# Substitutions in an antibody Fv against a bacterial NUDIX domain-containing protein

The target is a bacterial NUDIX domain-containing protein: MFKLGAFAIIFDEHGSVLLCHRRDFDAWNLPGGGIENGELPTEAVIREVKEETGLEVDVERLVGVYGKTDKDQLVFSFICCPIGGILSATDESSECQYFSIEEIPINTISIHVERIHDALKSTTQPIFRRQG

The starting Fv, with heavy (HC) and light (LC) chains each numbered sequentially, is: VH: EVQLVQSGAEVKKPGSSVKVSCKASGGNFSSSNISWVRQAPGQGLEWMGVIFPVIKRTNYAQKFQGRVTITADESTSTAYMELSSLRSEDTAVYYCARIGADTEAIDSWGQGTLVTVSS VL: NFMLTQPHSVSESPGKTVTISCTRSSGSIGKSDVQWYQQRPGSAPTTVIYENNKRLSGVPDRFSGSIDSSSNSASLTISGLKTEDEADYYCQSYDSSLNELVFGGGTKLTVL

Predicted structure:
Amino acid sequence: MFKLGAFAIIFDEHGSVLLCHRRDFDAWNLPGGGIENGELPTEAVIREVKEETGLEVDVERLVGVYGKTDKDQLVFSFICCPIGGILSATDESSECQYFSIEEIPINTISIHVERIHDALKSTTQPIFRRQG
Amino acid sequence: EVQLVQSGAEVKKPGSSVKVSCKASGGNFSSSNISWVRQAPGQGLEWMGVIFPVIKRTNYAQKFQGRVTITADESTSTAYMELSSLRSEDTAVYYCARIGADTEAIDSWGQGTLVTVSS
Amino acid sequence: NFMLTQPHSVSESPGKTVTISCTRSSGSIGKSDVQWYQQRPGSAPTTVIYENNKRLSGVPDRFSGSIDSSSNSASLTISGLKTEDEADYYCQSYDSSLNELVFGGGTKLTVL
Repeated sequence: MFKLGAFAIIFDEHGSVLLCHRRDFDAWNLPGGGIENGELPTEAVIREVKEETGLEVDVERLVGVYGKTDKDQLVFSFICCPIGGILSATDESSECQYFSIEEIPINTISIHVERIHDALKSTTQPIFRRQG
Repeated sequence: EVQLVQSGAEVKKPGSSVKVSCKASGGNFSSSNISWVRQAPGQGLEWMGVIFPVIKRTNYAQKFQGRVTITADESTSTAYMELSSLRSEDTAVYYCARIGADTEAIDSWGQGTLVTVSS
Repeated sequence: NFMLTQPHSVSESPGKTVTISCTRSSGSIGKSDVQWYQQRPGSAPTTVIYENNKRLSGVPDRFSGSIDSSSNSASLTISGLKTEDEADYYCQSYDSSLNELVFGGGTKLTVL
């Protein structure tokens, strides 16, 4: 059975991308998570962004669908734009910050960096890519 | 699904080194981080360190700093943990554990490698 | 830095409910996520709970996790105990000041 995930790529007005610090390890990643039963990938990414960052977003575009070489997982990545909410820093929220593309931390999950670069490509077609 | 397959049990003398391997079958490490955790007989789990294979960055627990070296070979999808200056209290089962890129949890454990340090 | 303290052992009858505690010695339990692992004798650990209260795929819903800021602890609750639940259970958190994972001492669950 494939496990399904949805992740958001959110740029600010300066082209910086939102990353969240993991609460289980010293690493940065895109906001997102698992798709729950009965959810569309777009619904899941909106929910996960709200849960992790406090931001309310709309989905602008599907960047790509990513498979894994090492497990049965399929991940949807979307460009999302904020429409409300405030970037939160509660005990239950991840630490989240915008980073310019040139200043993305070295300890950022590498396949999420690939998805960010996919989002920066000038294309109208979603990317289908195997990672791992 | 990735399975982590570790090298076989080893018997070592005090003062020597051991190098344990952890092979990710069916994939590579670019989507995951590899942690090493040990368990002495009758004792609990003890974290040793981690490697980010793509960028070969490591972080070690303070207790093991200076004695542990964690490396990875992406061409073989294999991580290694080397522990030097072995003592009898280093007798333990050594586990590798995979932390998923898209999952914020350990999602796979190796079967464990018993290292016995005896004179 | 901090320690996670678990009871050494707990026991309970089949069909009953058991709760295993995990108390953080300094700093807030809510500062980092808490994971729970099950380890049967002679086997590698397996992940049961991650992110405080989420079950890993394939884990029965009778396993649940929670945190309690007033006692500065996390709990693993197993309802409807079965004999196959007999195992050692470890909590684990992350120490951001040291950038290290921290495990509790482990709890042996006996199902009588």

Every effect comes from comparing predicted interfaces, so structures and outcomes alike are computed, not measured.

## 1. HC Asn33

Changing HC asparagine 33 to histidine is predicted to diminish binding sharply. In CDR-H1, the asparagine grazes target Phe25 and Ile109, whereas histidine meets target Ser110 in a different binding pose. The ring may be too bulky for the original arrangement. The starting design remains the template.

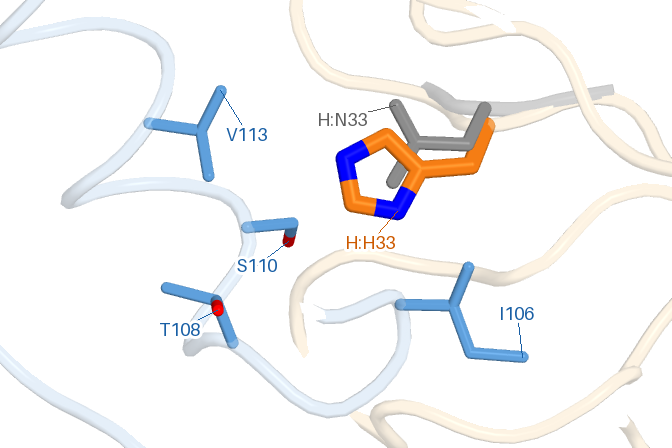
HC asparagine 33 (gray) to histidine (orange), with target Ile106, Thr108, Ser110 and Val113 (blue) and the old binder overlaid on the new pose. The close-ups each come from a single predicted structure, whose polar contacts are dashed; the description keeps to bonds found in a majority of the models.

## 2. HC Arg98

With HC arginine 98 to asparagine, computed binding goes down. This CDR-H3 position loses its salt bridge to target Asp70, and HC Val2 loses its packing against that aspartate. Asparagine probably lacks the necessary reach and charge.

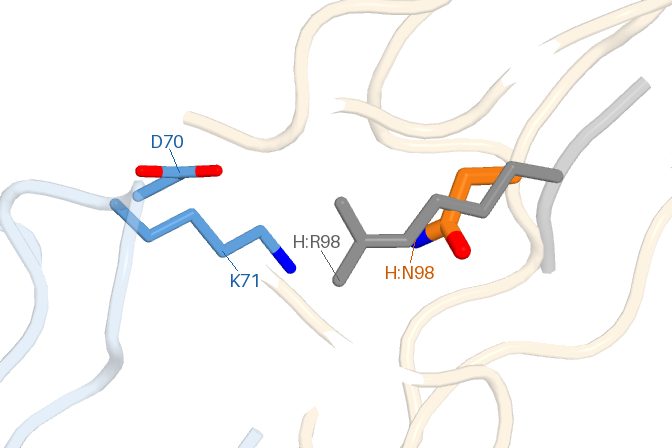
HC arginine 98 to asparagine, beside target Asp70 and Lys71.

## 3. HC Glu104

HC glutamate 104 to lysine, in CDR-H3, is predicted to boost binding. The glutamate hydrogen-bonds to target Asn29 but lies near the like charges of target Asp24 and Glu52. Lysine keeps the packing against target Arg22, forms a salt bridge with Glu52 and hydrogen-bonds to the target Gly32 backbone. Repulsion apparently becomes attraction, and this design becomes the template.

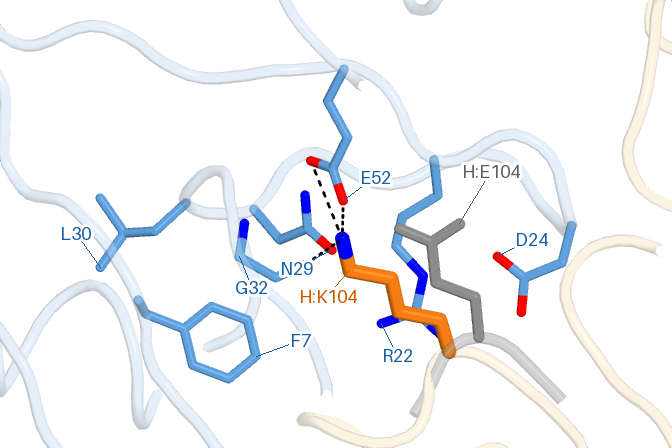
HC glutamate 104 to lysine, among target Arg22, Asp24, Asn29, Gly32 and Glu52.

## 4. LC Tyr94 and Asn99

The design combining LC tyrosine 94 to lysine and LC asparagine 99 to glutamine, both in CDR-L3, ranks far worse. Tyrosine lies across target Asp24, Phe25 and Asp26, while lysine turns to target Arg23. Glutamine only brushes Asp26, where asparagine rested, and LC Gly30 and Asp33 lose backbone hydrogen bonds to Arg23. The hold on this target loop seems to loosen, though neither substitution is tested alone.

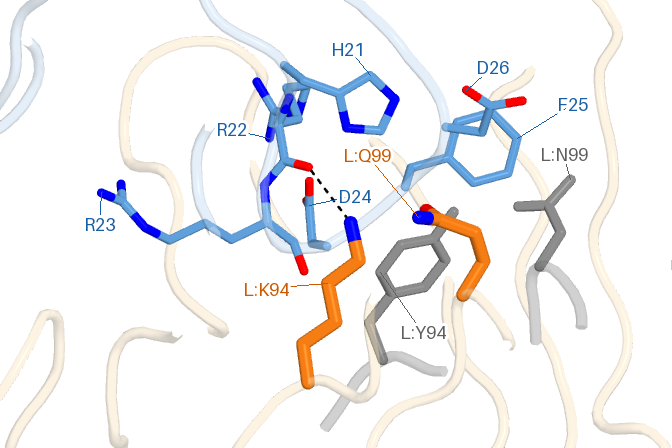
LC tyrosine 94 to lysine and asparagine 99 to glutamine, along target His21 through Asp26.

## 5. HC Asp102 and LC Ser57

Together, HC aspartate 102 to tyrosine and LC serine 57 to leucine are expected to hurt greatly. The CDR-H3 aspartate forms salt bridges with target Lys68 and Arg115 and a hydrogen bond with target His112. Tyrosine trades these for packing and hydrogen bonds to the target backbone in a different pose. In CDR-L2, leucine gives up only a faint contact with target Lys3, so the lost charge is the likelier cause.

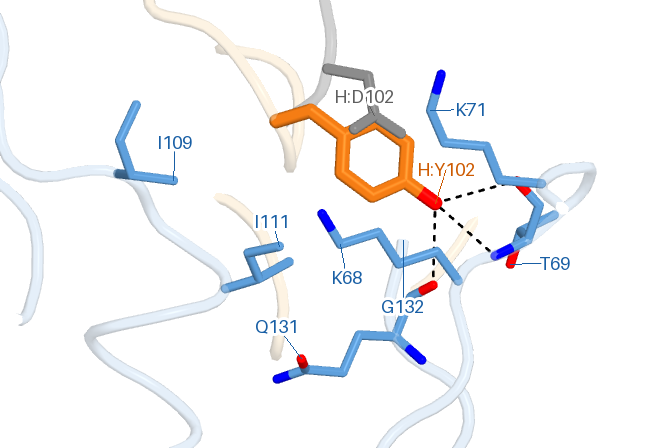
HC aspartate 102 to tyrosine, near target Lys68, Thr69, Lys71 and Ile111, with the old binder overlaid on the new pose.

## 6. HC Arg98 and LC Ser32

Computed binding goes down with HC arginine 98 to tyrosine plus LC serine 32 to valine. Tyrosine finds no lasting partner, and both the salt bridge and the HC Val2 packing at target Asp70 disappear. In CDR-L1, serine and valine alike only skim target Arg23. The resemblance to design 2 points to the missing arginine.

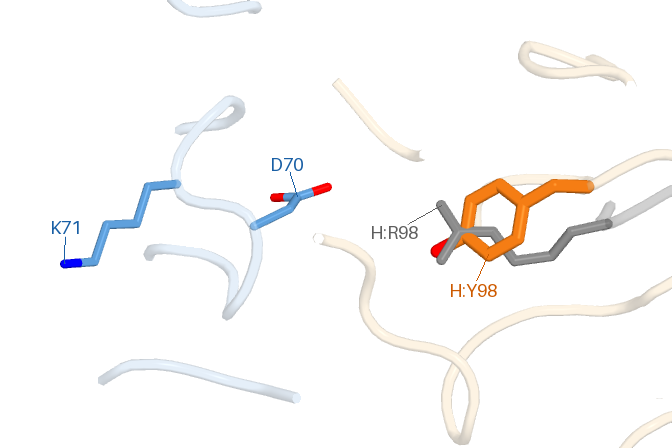
HC arginine 98 to tyrosine, beside target Asp70 and Lys71.

## 7. HC Ile55 and Asp107

A design with HC isoleucine 55 to valine and HC aspartate 107 to arginine ranks far worse. In the template, the CDR-H2 isoleucine rests against target Ile106, and the CDR-H3 aspartate has no stable target contact. The variant cannot be placed reliably on the target, so contacts cannot explain the drop.

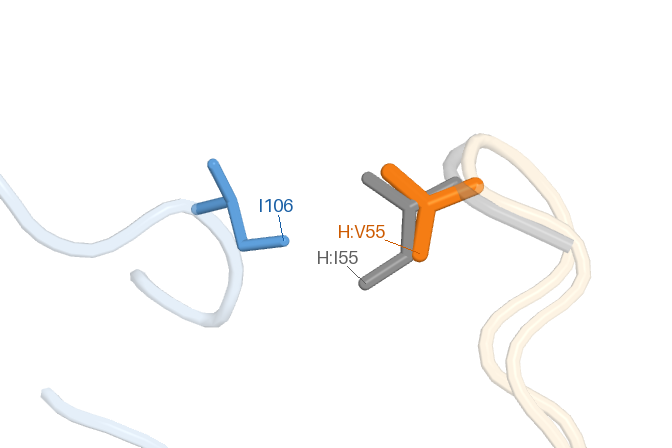
HC isoleucine 55 to valine, near target Ile106, with the variant overlaid on the template's pose.

## 8. HC Ile55 and Gly100

HC isoleucine 55 to leucine with HC glycine 100 to aspartate leaves computed binding about the same. Position 55 exchanges target Ile106 for Asn107. In CDR-H3, aspartate forms salt bridges with target Lys68 and Lys71, but the glycine's backbone hydrogen bond to target Arg22 is gone. Gains and losses may cancel, and neither substitution is kept.

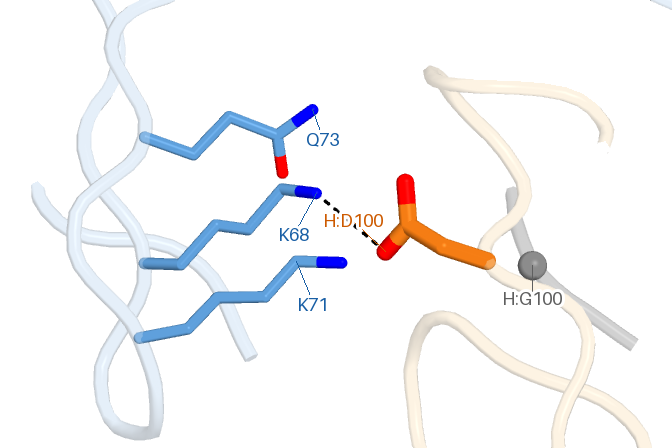
HC glycine 100 to aspartate, with target Lys68, Lys71 and Gln73.

## 9. HC Phe52 and Arg98

Pairing HC phenylalanine 52 to leucine with HC arginine 98 to phenylalanine is predicted to diminish binding severely. The pair removes a CDR-H2 ring that lies against target Phe25 and Asn107, along with the charge that pairs with target Asp70. Both losses could matter, but no dependable pose emerges to show what replaces them.

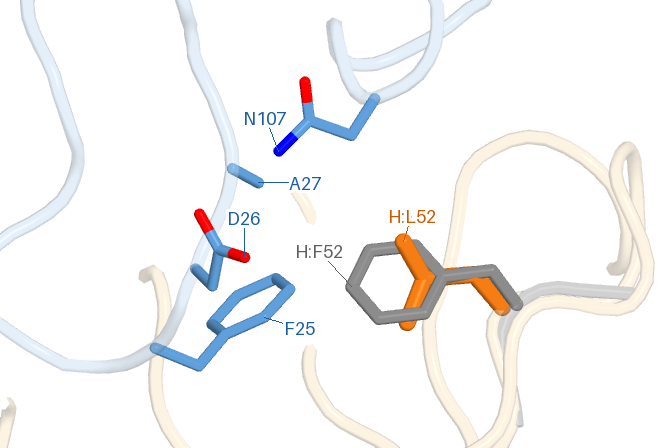
HC phenylalanine 52 to leucine, near target Phe25, Asp26, Ala27 and Asn107, with the variant overlaid on the template's pose.

## 10. LC Gly30

LC glycine 30 to isoleucine, in CDR-L1, is expected to make little difference. The backbone hydrogen bond to target Arg23 persists, and the new side chain reaches target Asp91 and Glu92. A hydrophobic group probably gains little against these acidic residues. The template keeps glycine.

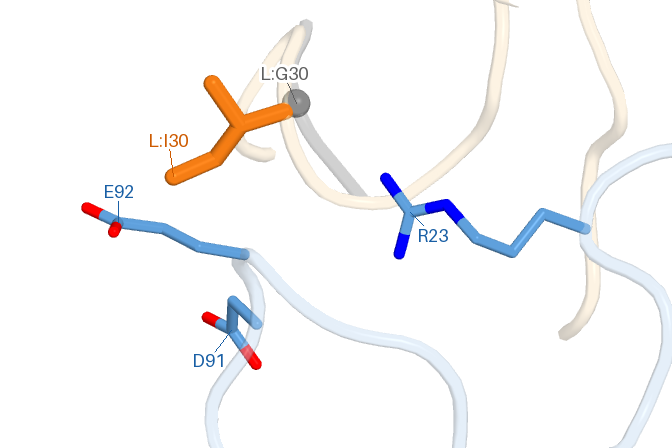
LC glycine 30 to isoleucine, with target Arg23, Asp91 and Glu92.

## 11. HC Asp102

Computed binding goes down steeply with HC aspartate 102 to isoleucine. Isoleucine cannot reproduce the polar links to target Lys68, His112 and Arg115, and the variant's placement is uncertain. This single substitution supports the inference from design 5 that the site favors a negative charge.

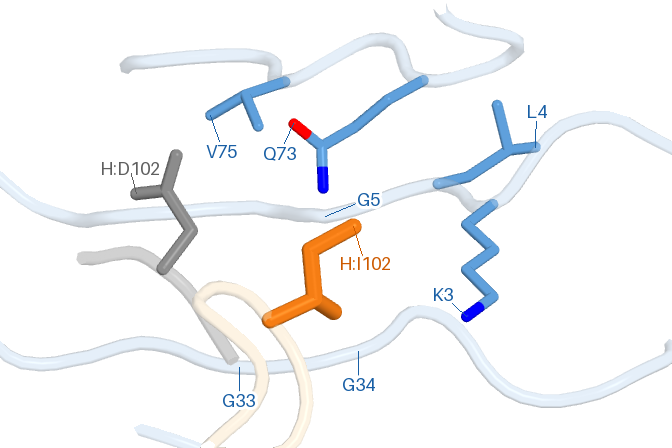
HC aspartate 102 to isoleucine, with target residues including Lys3, Gln73 and Val75.

## 12. HC Ala101

HC alanine 101 to isoleucine, in CDR-H3, is expected to hurt. The backbone still hydrogen-bonds to target Arg22, but the side chain moves from target Ile111 to Ile109 as the pose shifts. HC Asn33 and Ile55 lose their packing against target Phe25 and Ile106, respectively, suggesting that the added bulk displaces the binder.

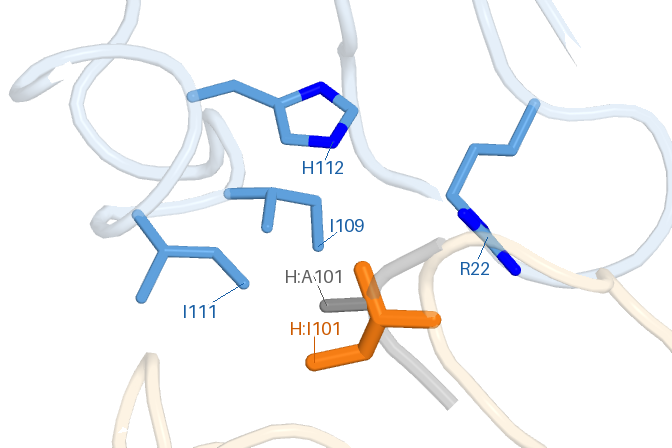
HC alanine 101 to isoleucine, among target Arg22, Ile109, Ile111 and His112.

## 13. HC Asn28 and Arg57

With HC asparagine 28 to leucine and HC arginine 57 to tryptophan, the design ranks worse. In CDR-H1, position 28 moves from target Gly132 to Gln131. In CDR-H2, the salt bridge to target Asp26 gives way to tryptophan contacts with target Glu102, Glu103, Ile104 and Ile106. The pose differs, perhaps to accommodate the large ring, but the two effects cannot be separated.

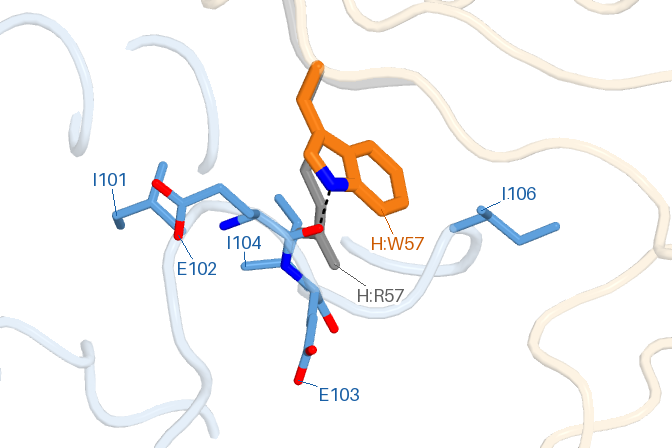
HC arginine 57 to tryptophan, near target Glu102, Glu103, Ile104 and Ile106, with the old binder overlaid on the new pose.

## 14. HC Asn33 and LC Gly30

HC asparagine 33 to alanine and LC glycine 30 to serine are together expected to help. Alanine retains the template's contact with target Phe25, and serine retains the backbone hydrogen bond to target Arg23. Elsewhere, HC Ile55 gains target Asn107 while HC Phe52 loses Phe25. These small changes neither explain the gain nor assign it to one substitution. Both enter the template.

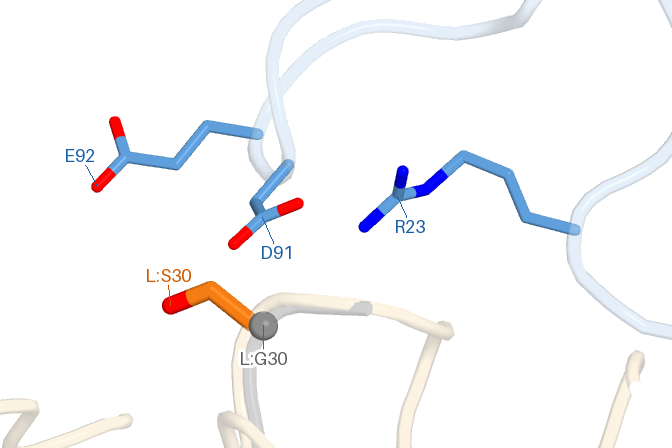
LC glycine 30 to serine, with target Arg23, Asp91 and Glu92.

## 15. HC Ala105 and LC Ser32

Combining HC alanine 105 to lysine with LC serine 32 to aspartate is predicted to diminish binding. The CDR-H3 alanine makes a backbone hydrogen bond to target Asp24, whereas lysine only grazes target Arg22 and Asp24. LC position 32 stays at the fringe of target Arg23, so the lost bond is the more plausible cause.

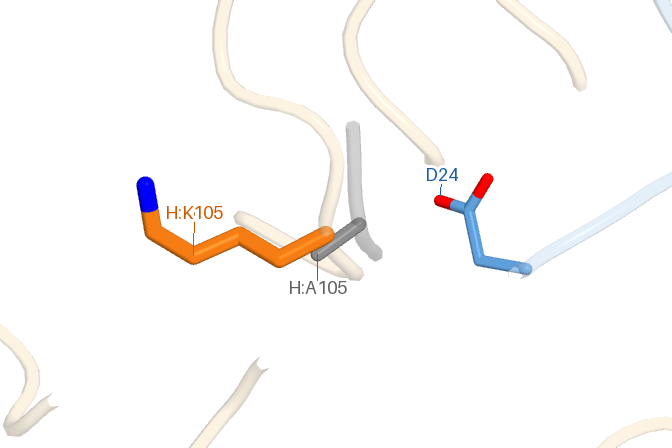
HC alanine 105 to lysine, beside target Asp24.

## 16. HC Arg57

With HC arginine 57 to serine, computed binding goes up. Serine makes no lasting target contact, giving up a salt bridge with target Asp26 and packing against target Asn107. However, HC Phe52 regains target Phe25, and HC Val2 gains a backbone hydrogen bond with target Asp70. The smaller residue may let the binder settle more favorably, and it is kept.

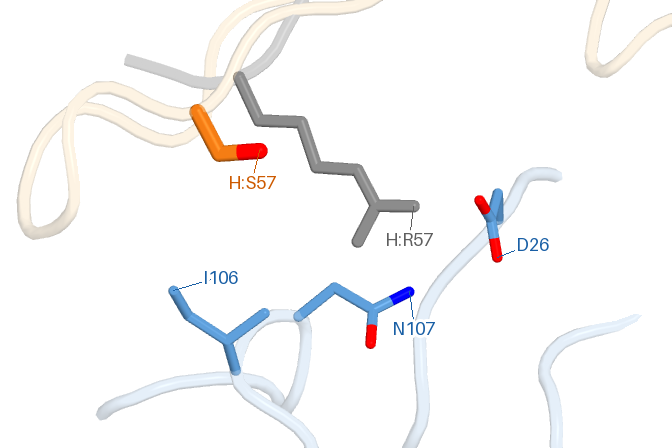
HC arginine 57 to serine, near target Asp26, Ile106 and Asn107.

## The resulting design and the target's preferences

Design 16 ranks best overall, and far better than the start: VH: EVQLVQSGAEVKKPGSSVKVSCKASGGNFSSSAISWVRQAPGQGLEWMGVIFPVIKSTNYAQKFQGRVTITADESTSTAYMELSSLRSEDTAVYYCARIGADTKAIDSWGQGTLVTVSS VL: NFMLTQPHSVSESPGKTVTISCTRSSGSISKSDVQWYQQRPGSAPTTVIYENNKRLSGVPDRFSGSIDSSSNSASLTISGLKTEDEADYYCQSYDSSLNELVFGGGTKLTVL

It carries HC Ala33, Ser57 and Lys104 and LC Ser30, and its interface is predicted with confidence.

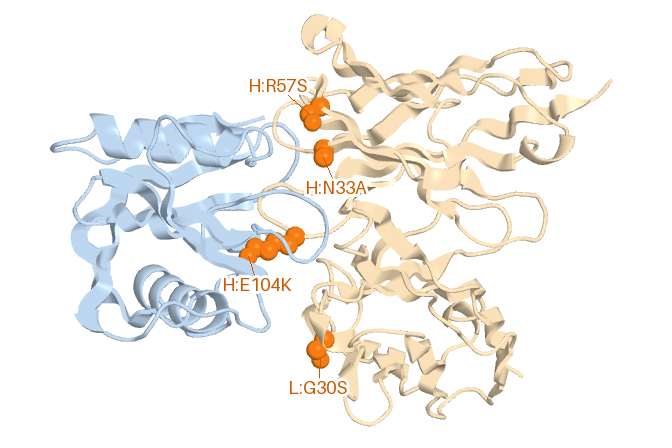
The final complex, with the target pale blue, the binder pale orange and side chains that differ from the start as orange spheres.

The predictions favor a CDR-H3 whose charges match their local partners. HC Asp102 faces target Lys68, His112 and Arg115, HC Arg98 pairs with target Asp70, and HC Lys104 pairs with target Glu52. A single substitution supports each choice.

Around target Phe25, they favor aromatic side chains at HC 52 and LC 94, although that evidence comes only from paired substitutions. Small residues appear to suit HC 33, 57, 101 and 105, the last two making backbone hydrogen bonds to target Arg22 and Asp24. LC 30 is more tolerant, keeping its backbone bond to target Arg23 as glycine, isoleucine or serine.

The predictions disfavor removing the charge at HC 98 or 102, placing an acid at HC 104, and adding bulk at HC 33 or 101. New contacts that come with a changed pose are also best avoided, since every such design here ranks worse.